# A nanobody against a methylated-DNA–protein-cysteine methyltransferase

The surface that the starting nanobody covered was a patch of loops and strand ends, rich in tryptophan, proline and glycine. It belonged to a methylated-DNA–[protein]-cysteine S-methyltransferase from Bacillota, a DNA repair protein.

Target sequence: MSRRPFTPERLNARYVFTPWGWGWLLASPRGLWAFSWPWGSREEAAAGLERALKNGPCSPGFEKNRILEQAAEALLAFFQGFPQQLEEVPLEAGRFTPWQRRVYGVVRAIPPGETRSYGRVAEECGKPGGARAVGQALAANPLPLFIPCHRVVYGDGRLGGYGCGGPGLKECLLSLERRERG

Starting nanobody (VHH): QVQLVESGGGLVQAGGSLRLSCAVSGRLSSSYPMGWFRQAPGKEREFVATISSSDDGTLYADSVKGRFTISRDTAKNMVFLQMNSLKIEDTALYYCAVFDFIPGGSGGPSRLKIYWGQGTQVTVSS

Numbering runs sequentially along each chain rather than following an antibody scheme. Every structure and every effect on binding described here came from calculation, not from measurement.

At the start, CDR3 supplied most of the contacts. Binder F99 rested on target W20, binder F101 lay against target G21, P38, W39 and G40, and later residues of the loop made backbone hydrogen bonds. In CDR2, binder S52 met target F17. Each mutant was made from the best design so far, called the incumbent, and compared with it.

## R111K

The CDR3 edit R111K came out level with the incumbent in the prediction. Arginine had only grazed target G165, and lysine did the same, although the pose shifted. Exchanging one long cation for another probably mattered little at such a peripheral position. The starting design remained the incumbent.

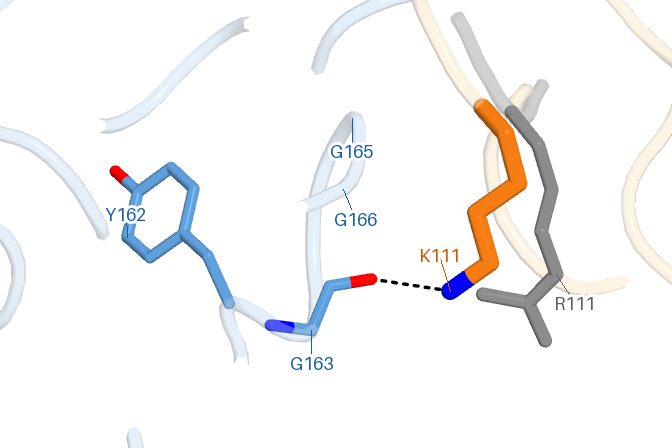
R111K near target Y162, G163, G165 and G166, with the old side chain in gray, the new one in orange and target residues in blue. Only one of the repeated predictions is pictured each time, with dashes for its possible hydrogen bonds; the description keeps to bonds found in a majority of the models.

## D56G, G57P and L112I

This mutant, with D56G and G57P in CDR2 and L112I in CDR3, came out far ahead in the prediction. Neither CDR2 position had held a steady contact before. Now G56 brushed target F17, and P57 lay against target P19. Binder L112 had made a backbone hydrogen bond with target G165, whereas I112 nestled against target P38 and L169.

The pose shifted. Binder F47 gained a backbone hydrogen bond to target S175, binder D62 reached target E180, and the side chain of binder S110 bonded to the backbone of target P38. Binder S52 loosened its hold on target F17. Added nonpolar contact in both loops was a plausible source of the gain, but no single edit could be credited. All three were carried forward in the new incumbent.

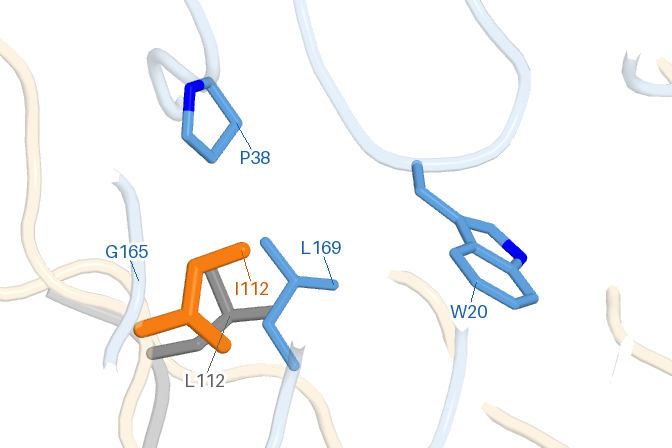
L112I with target W20, P38, G165 and L169.

## F101S

F101S, in CDR3, was computed to be strongly unfavorable. The phenylalanine had spanned target W20, G21, P38, W39 and G40, and with serine the binder could no longer be placed reliably. Glycines expose backbone on which a flat ring can lie, and proline and tryptophan offer nonpolar faces. A small hydroxyl side chain presumably left that surface uncovered. F101 stayed.

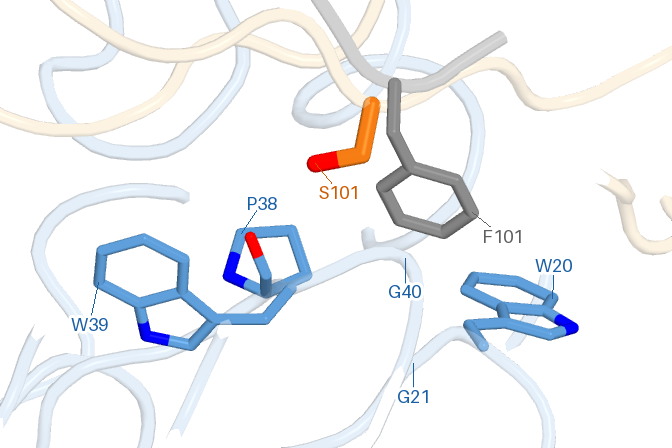
F101S, laid onto the earlier pose, with target W20, G21, P38, W39 and G40.

## S52E

The prediction put the CDR2 edit S52E behind the incumbent. Serine had made only glancing contact with target F17 and P19. Glutamate pressed against target F17 and W22 and hydrogen-bonded to the latter, but the pose moved.

Binder S31 gained a bond to the backbone of target G40, while the framework rearranged. Binder F37 left target C172 for W20, binder E44 traded its salt bridge with target R178 for contact with R179, and binder R45 lost its backbone bond to target R178. The local gain seemed to have been paid for elsewhere, and the edit was dropped.

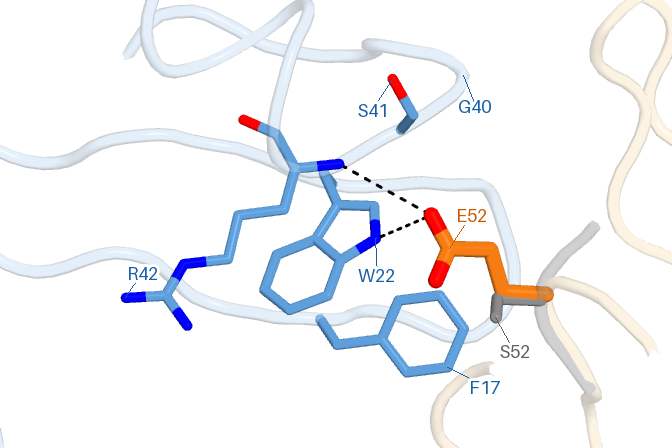
S52E, with the old binder laid onto the new pose, near target F17, W22, G40, S41 and R42.

## G104R

G104R, in CDR3, was computed to be roughly neutral. Glycine had no steady partner, whereas arginine hydrogen-bonded to the backbone of target G163. Binder P109 also met target W37, but the contact of binder D62 with target E180 and the side-chain bond from binder S110 to target P38 disappeared. Gains and losses may have cancelled, and the incumbent stood.

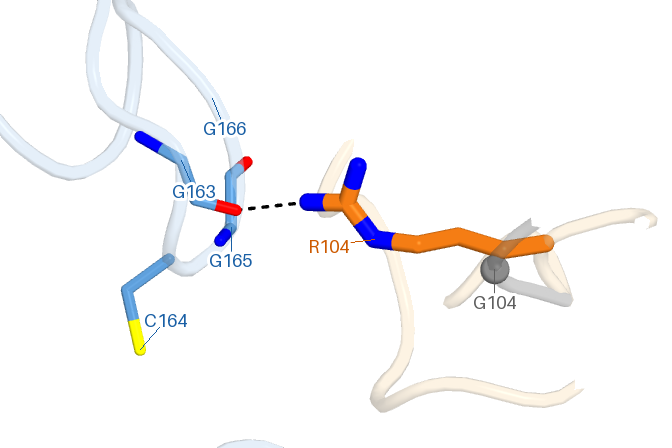
G104R beside target G163, C164, G165 and G166.

## S52D

With S52D, the mutant came out behind in the prediction. Like glutamate, aspartate replaced serine's light touch with closer contact to target F17 and W22 and a hydrogen bond to W22. The pose shifted again. Binder F47 and T50 gained target P19, and binder P57 gained target F17. However, binder F47 lost target W20, binder F37 lost target C172, and binder R45 lost its bond to target R178. Both acids thus appeared to reach target W22 at the framework's expense. Serine was retained.

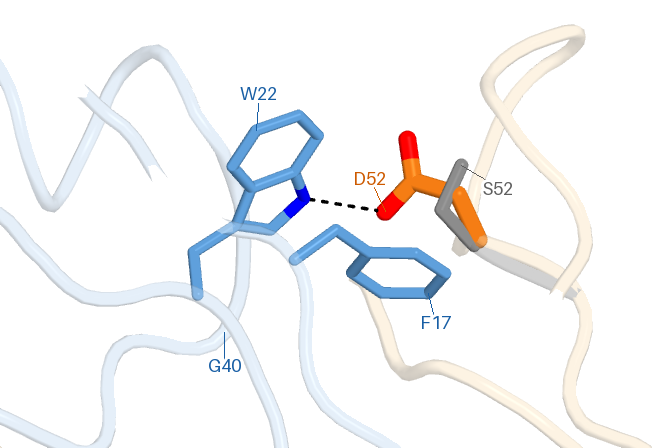
S52D, with the old binder laid onto the new pose, near target F17, W22 and G40.

## G56Q

The CDR2 edit G56Q was computed to be unfavorable. Glutamine skimmed target F17 just as glycine had. Binder D62 exchanged its contact with target E180 for a salt bridge with R179, and binder S110 lost its side-chain bond to target P38. The longer side chain added no contact of its own and was not kept.

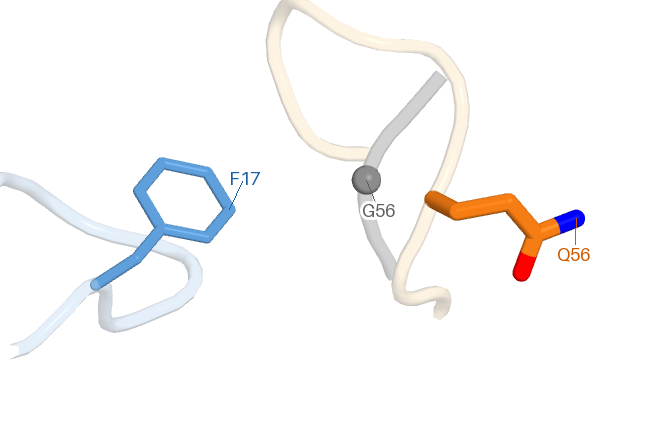
G56Q beside target F17.

## G56S

G56S also fell behind the incumbent in the prediction. Serine, like glycine, hardly reached target F17. Binder P57 gained contact with that ring, while binder D62 lost target E180. These contacts explained little. Since both a small and a long side chain did worse, the loop may have needed a backbone conformation that glycine adopts most easily. G56 stayed.

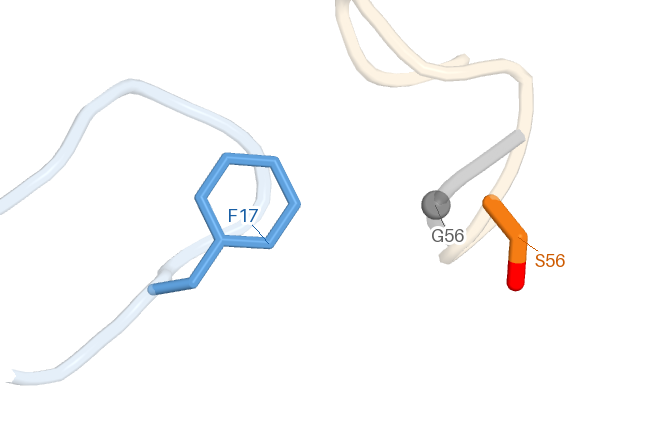
G56S beside target F17.

## S110L

For the CDR3 edit S110L, the computed effect was strongly unfavorable. Serine had bonded to the backbone of target P38 through both its own backbone and its hydroxyl. Leucine leaned on target W39 but kept neither bond. Binder F101 also lost target G21, and binder D62 lost target E180. A bulky side chain unable to hydrogen-bond probably fitted poorly against the target's backbone and disturbed the nearby phenylalanine. The edit was discarded.

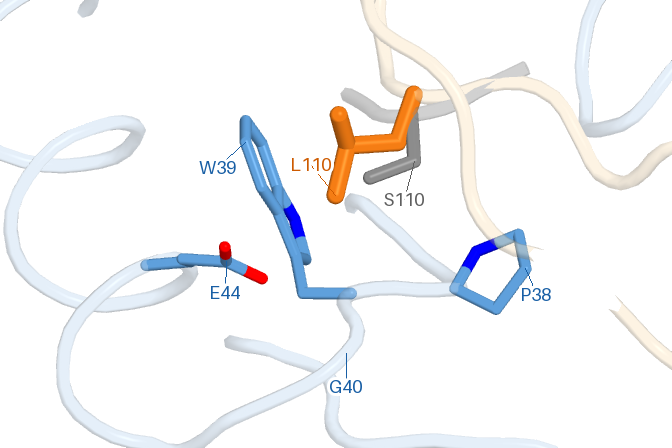
S110L with target P38, W39, G40 and E44.

## P33A

P33A, in CDR1, left the prediction about where it was. Proline had rested on target W20, while alanine merely brushed target P19. Binder S31 gained contact and a hydrogen bond with target G40, and binder P57 met target F17. Against that, binder F101 lost target W39, binder D62 lost target E180, and binder S110 lost its side-chain bond to target P38. Proline itself seemed dispensable, perhaps because other residues compensated. The incumbent was unchanged.

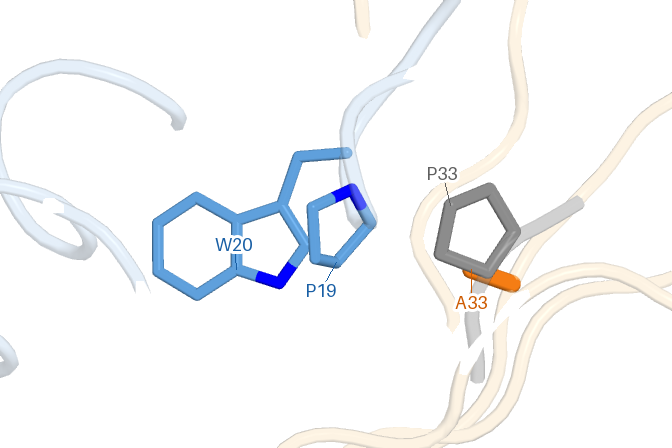
P33A with target P19 and W20.

## I114P

The mutant carrying I114P, late in CDR3, came out far behind in the prediction. Isoleucine had lain against G168 and C172 on a target helix, and the proline mutant yielded no trustworthy pose. Proline has less reach, lacks an amide hydrogen and restricts the backbone, so it may have both removed the helix contact and distorted the loop. I114 was kept.

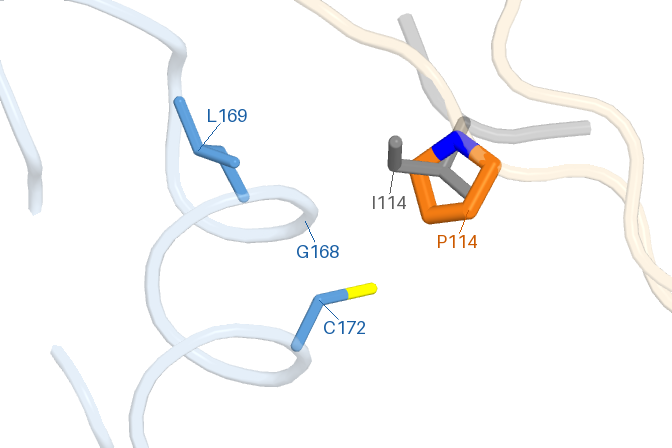
I114P, with target G168, L169 and C172.

## P109Q

P109Q, in CDR3, was computed to be favorable. Proline had sat against target W39, whereas glutamine only grazed target G163. Binder D62 lost target E180. Binder S110 gave up its backbone bond with target P38 and now lay by target G165, bonding to the backbone of target G163 and G166. Glutamine's own contact did not explain the gain, although removing a rigid proline may have let the loop settle differently. This mutant became the incumbent.

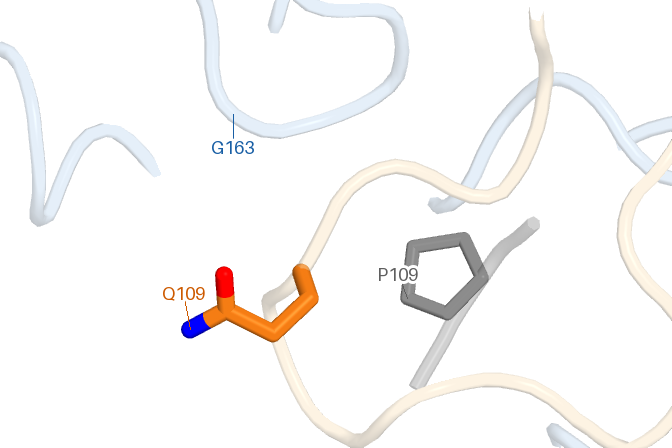
P109Q, with the old binder laid onto the new pose, near target G163.

## F99N

The prediction placed the CDR3 edit F99N far behind the new incumbent. Phenylalanine had bridged target W20 and C172, but asparagine made only faint contact with target P19, W20 and G21. The pose shifted, binder F37 lost target C172 and S175, and binder R45 lost its salt bridge with target E171. The ring probably filled a nonpolar space between loop and helix that a short amide could not. F99 stayed.

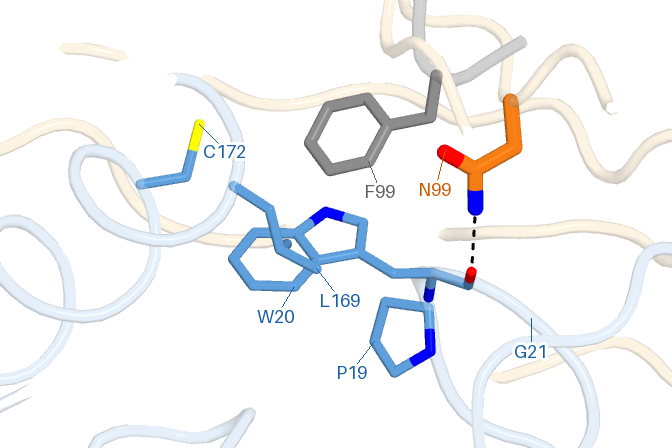
F99N with target P19, W20, G21, L169 and C172.

## S52D with Q109 present

On this background, S52D was computed to be strongly unfavorable. Aspartate again replaced serine's slight contact with target F17 and P19, lying against target F17 and W22 and hydrogen-bonding to W22. This time the binder adopted a different pose altogether. That bond had now accompanied a displaced binder in every acidic mutant, suggesting that it was incompatible with the preferred pose. The edit was not kept.

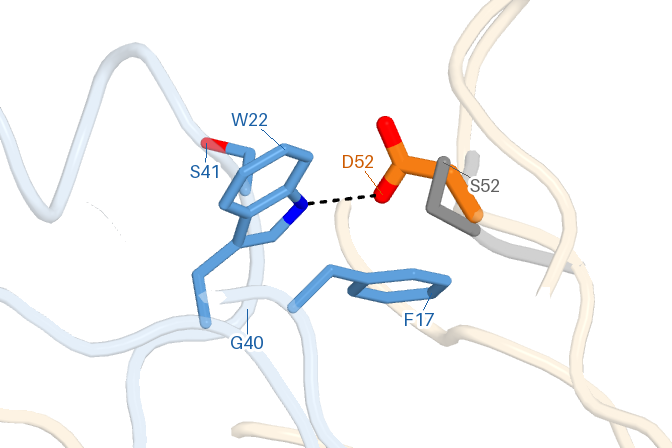
S52D, with the old binder laid onto the new pose, near target F17, W22, G40 and S41.

## S31G, G104L and S110T

Together, S31G in CDR1 and G104L and S110T in CDR3 came out far behind in the prediction. In the incumbent, S31 had lightly touched target G40, G104 had no steady partner, and S110 had bonded to the backbone of target G163 and G166. No dependable pose emerged for the mutant. Crowding at position 110 would fit the earlier leucine result, but the edits could not be separated. None was carried forward.

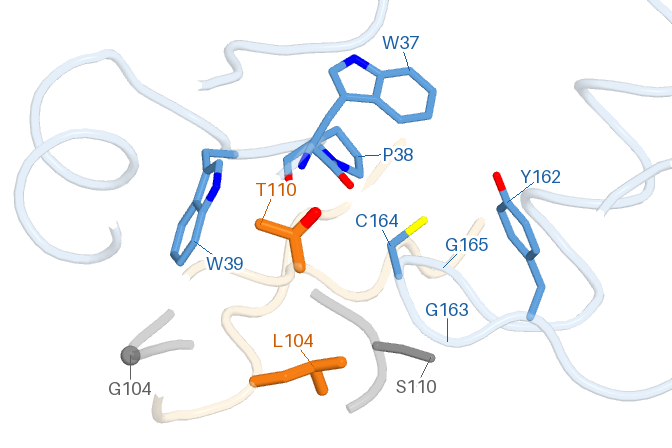
S110T and G104L, laid onto the earlier pose, with target W37, P38, W39 and Y162 through G165.

## P33I

The CDR1 edit P33I came out ahead in the prediction. Isoleucine lay against target W20, as proline had. Binder S31 settled more closely on target G40, while binder I112 lost contact with target G165. The branched hydrocarbon may have covered the tryptophan better. That reading fitted alanine, which had lost this contact and brought no gain, though on an earlier background. The edit was kept.

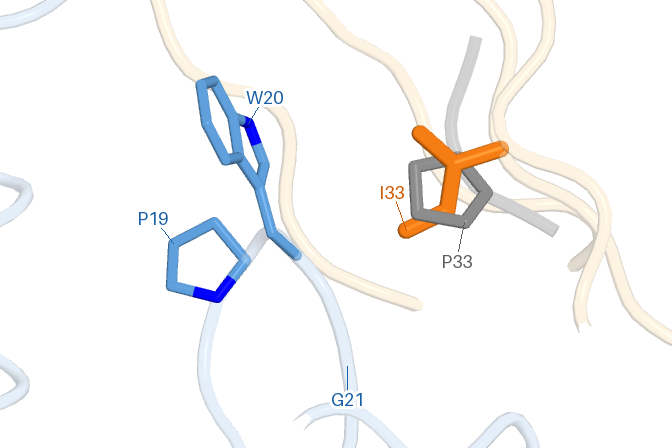
P33I with target P19, W20 and G21.

## The final design

The best design overall carried P33I, D56G, G57P, P109Q and L112I. It came out far ahead of the start in the prediction, with a confidently modelled interface.

Final nanobody: QVQLVESGGGLVQAGGSLRLSCAVSGRLSSSYIMGWFRQAPGKEREFVATISSSDGPTLYADSVKGRFTISRDTAKNMVFLQMNSLKIEDTALYYCAVFDFIPGGSGGQSRIKIYWGQGTQVTVSS

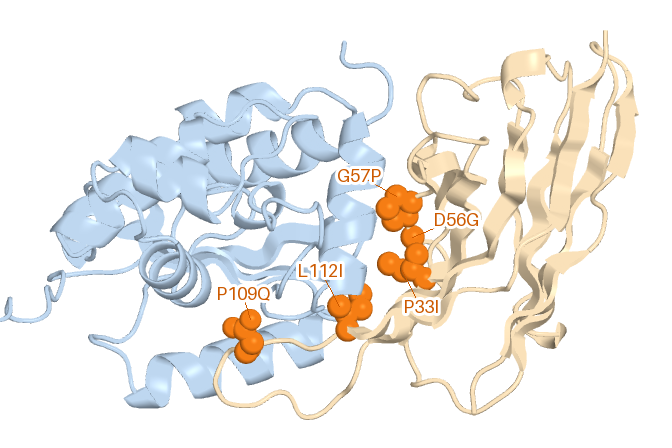
The final complex, with the target in pale blue, the binder in pale orange and side chains that differ from the start as orange spheres.

## What this target wants from a binder

The predictions favored nonpolar cover for target W20 and its surroundings. Binder F99 bridged target W20 and C172, and binder F101 lay across target G21 and P38 through G40. Both aromatics appeared central, since small polar replacements were heavily penalized. Isoleucine suited binder position 33 against target W20, position 112 against target P38 and L169, and position 114 against target G168 and C172.

The framework also carried the modelled interface. Binder F37, F47 and W116 covered the target helix from C172 to L176, while binder E44 and R45 formed salt bridges with target R178 and E171, respectively.

In CDR2, the predictions favored serine at 52 and glycine at 56, followed by a proline that lay against target F17 and P19. In CDR3, they preferred glutamine to proline at 109 and retained serine at 110, which in the final model bonded to the backbone of target W37 and P38. The edits at 104 and 111, when tried alone, made little difference.

The predictions argued against acids at 52, polar side chains at 56, leucine at 110 and proline at 114. A new hydrogen bond was no assurance of better predicted binding, especially when it came with the loss of framework contacts along the target helix.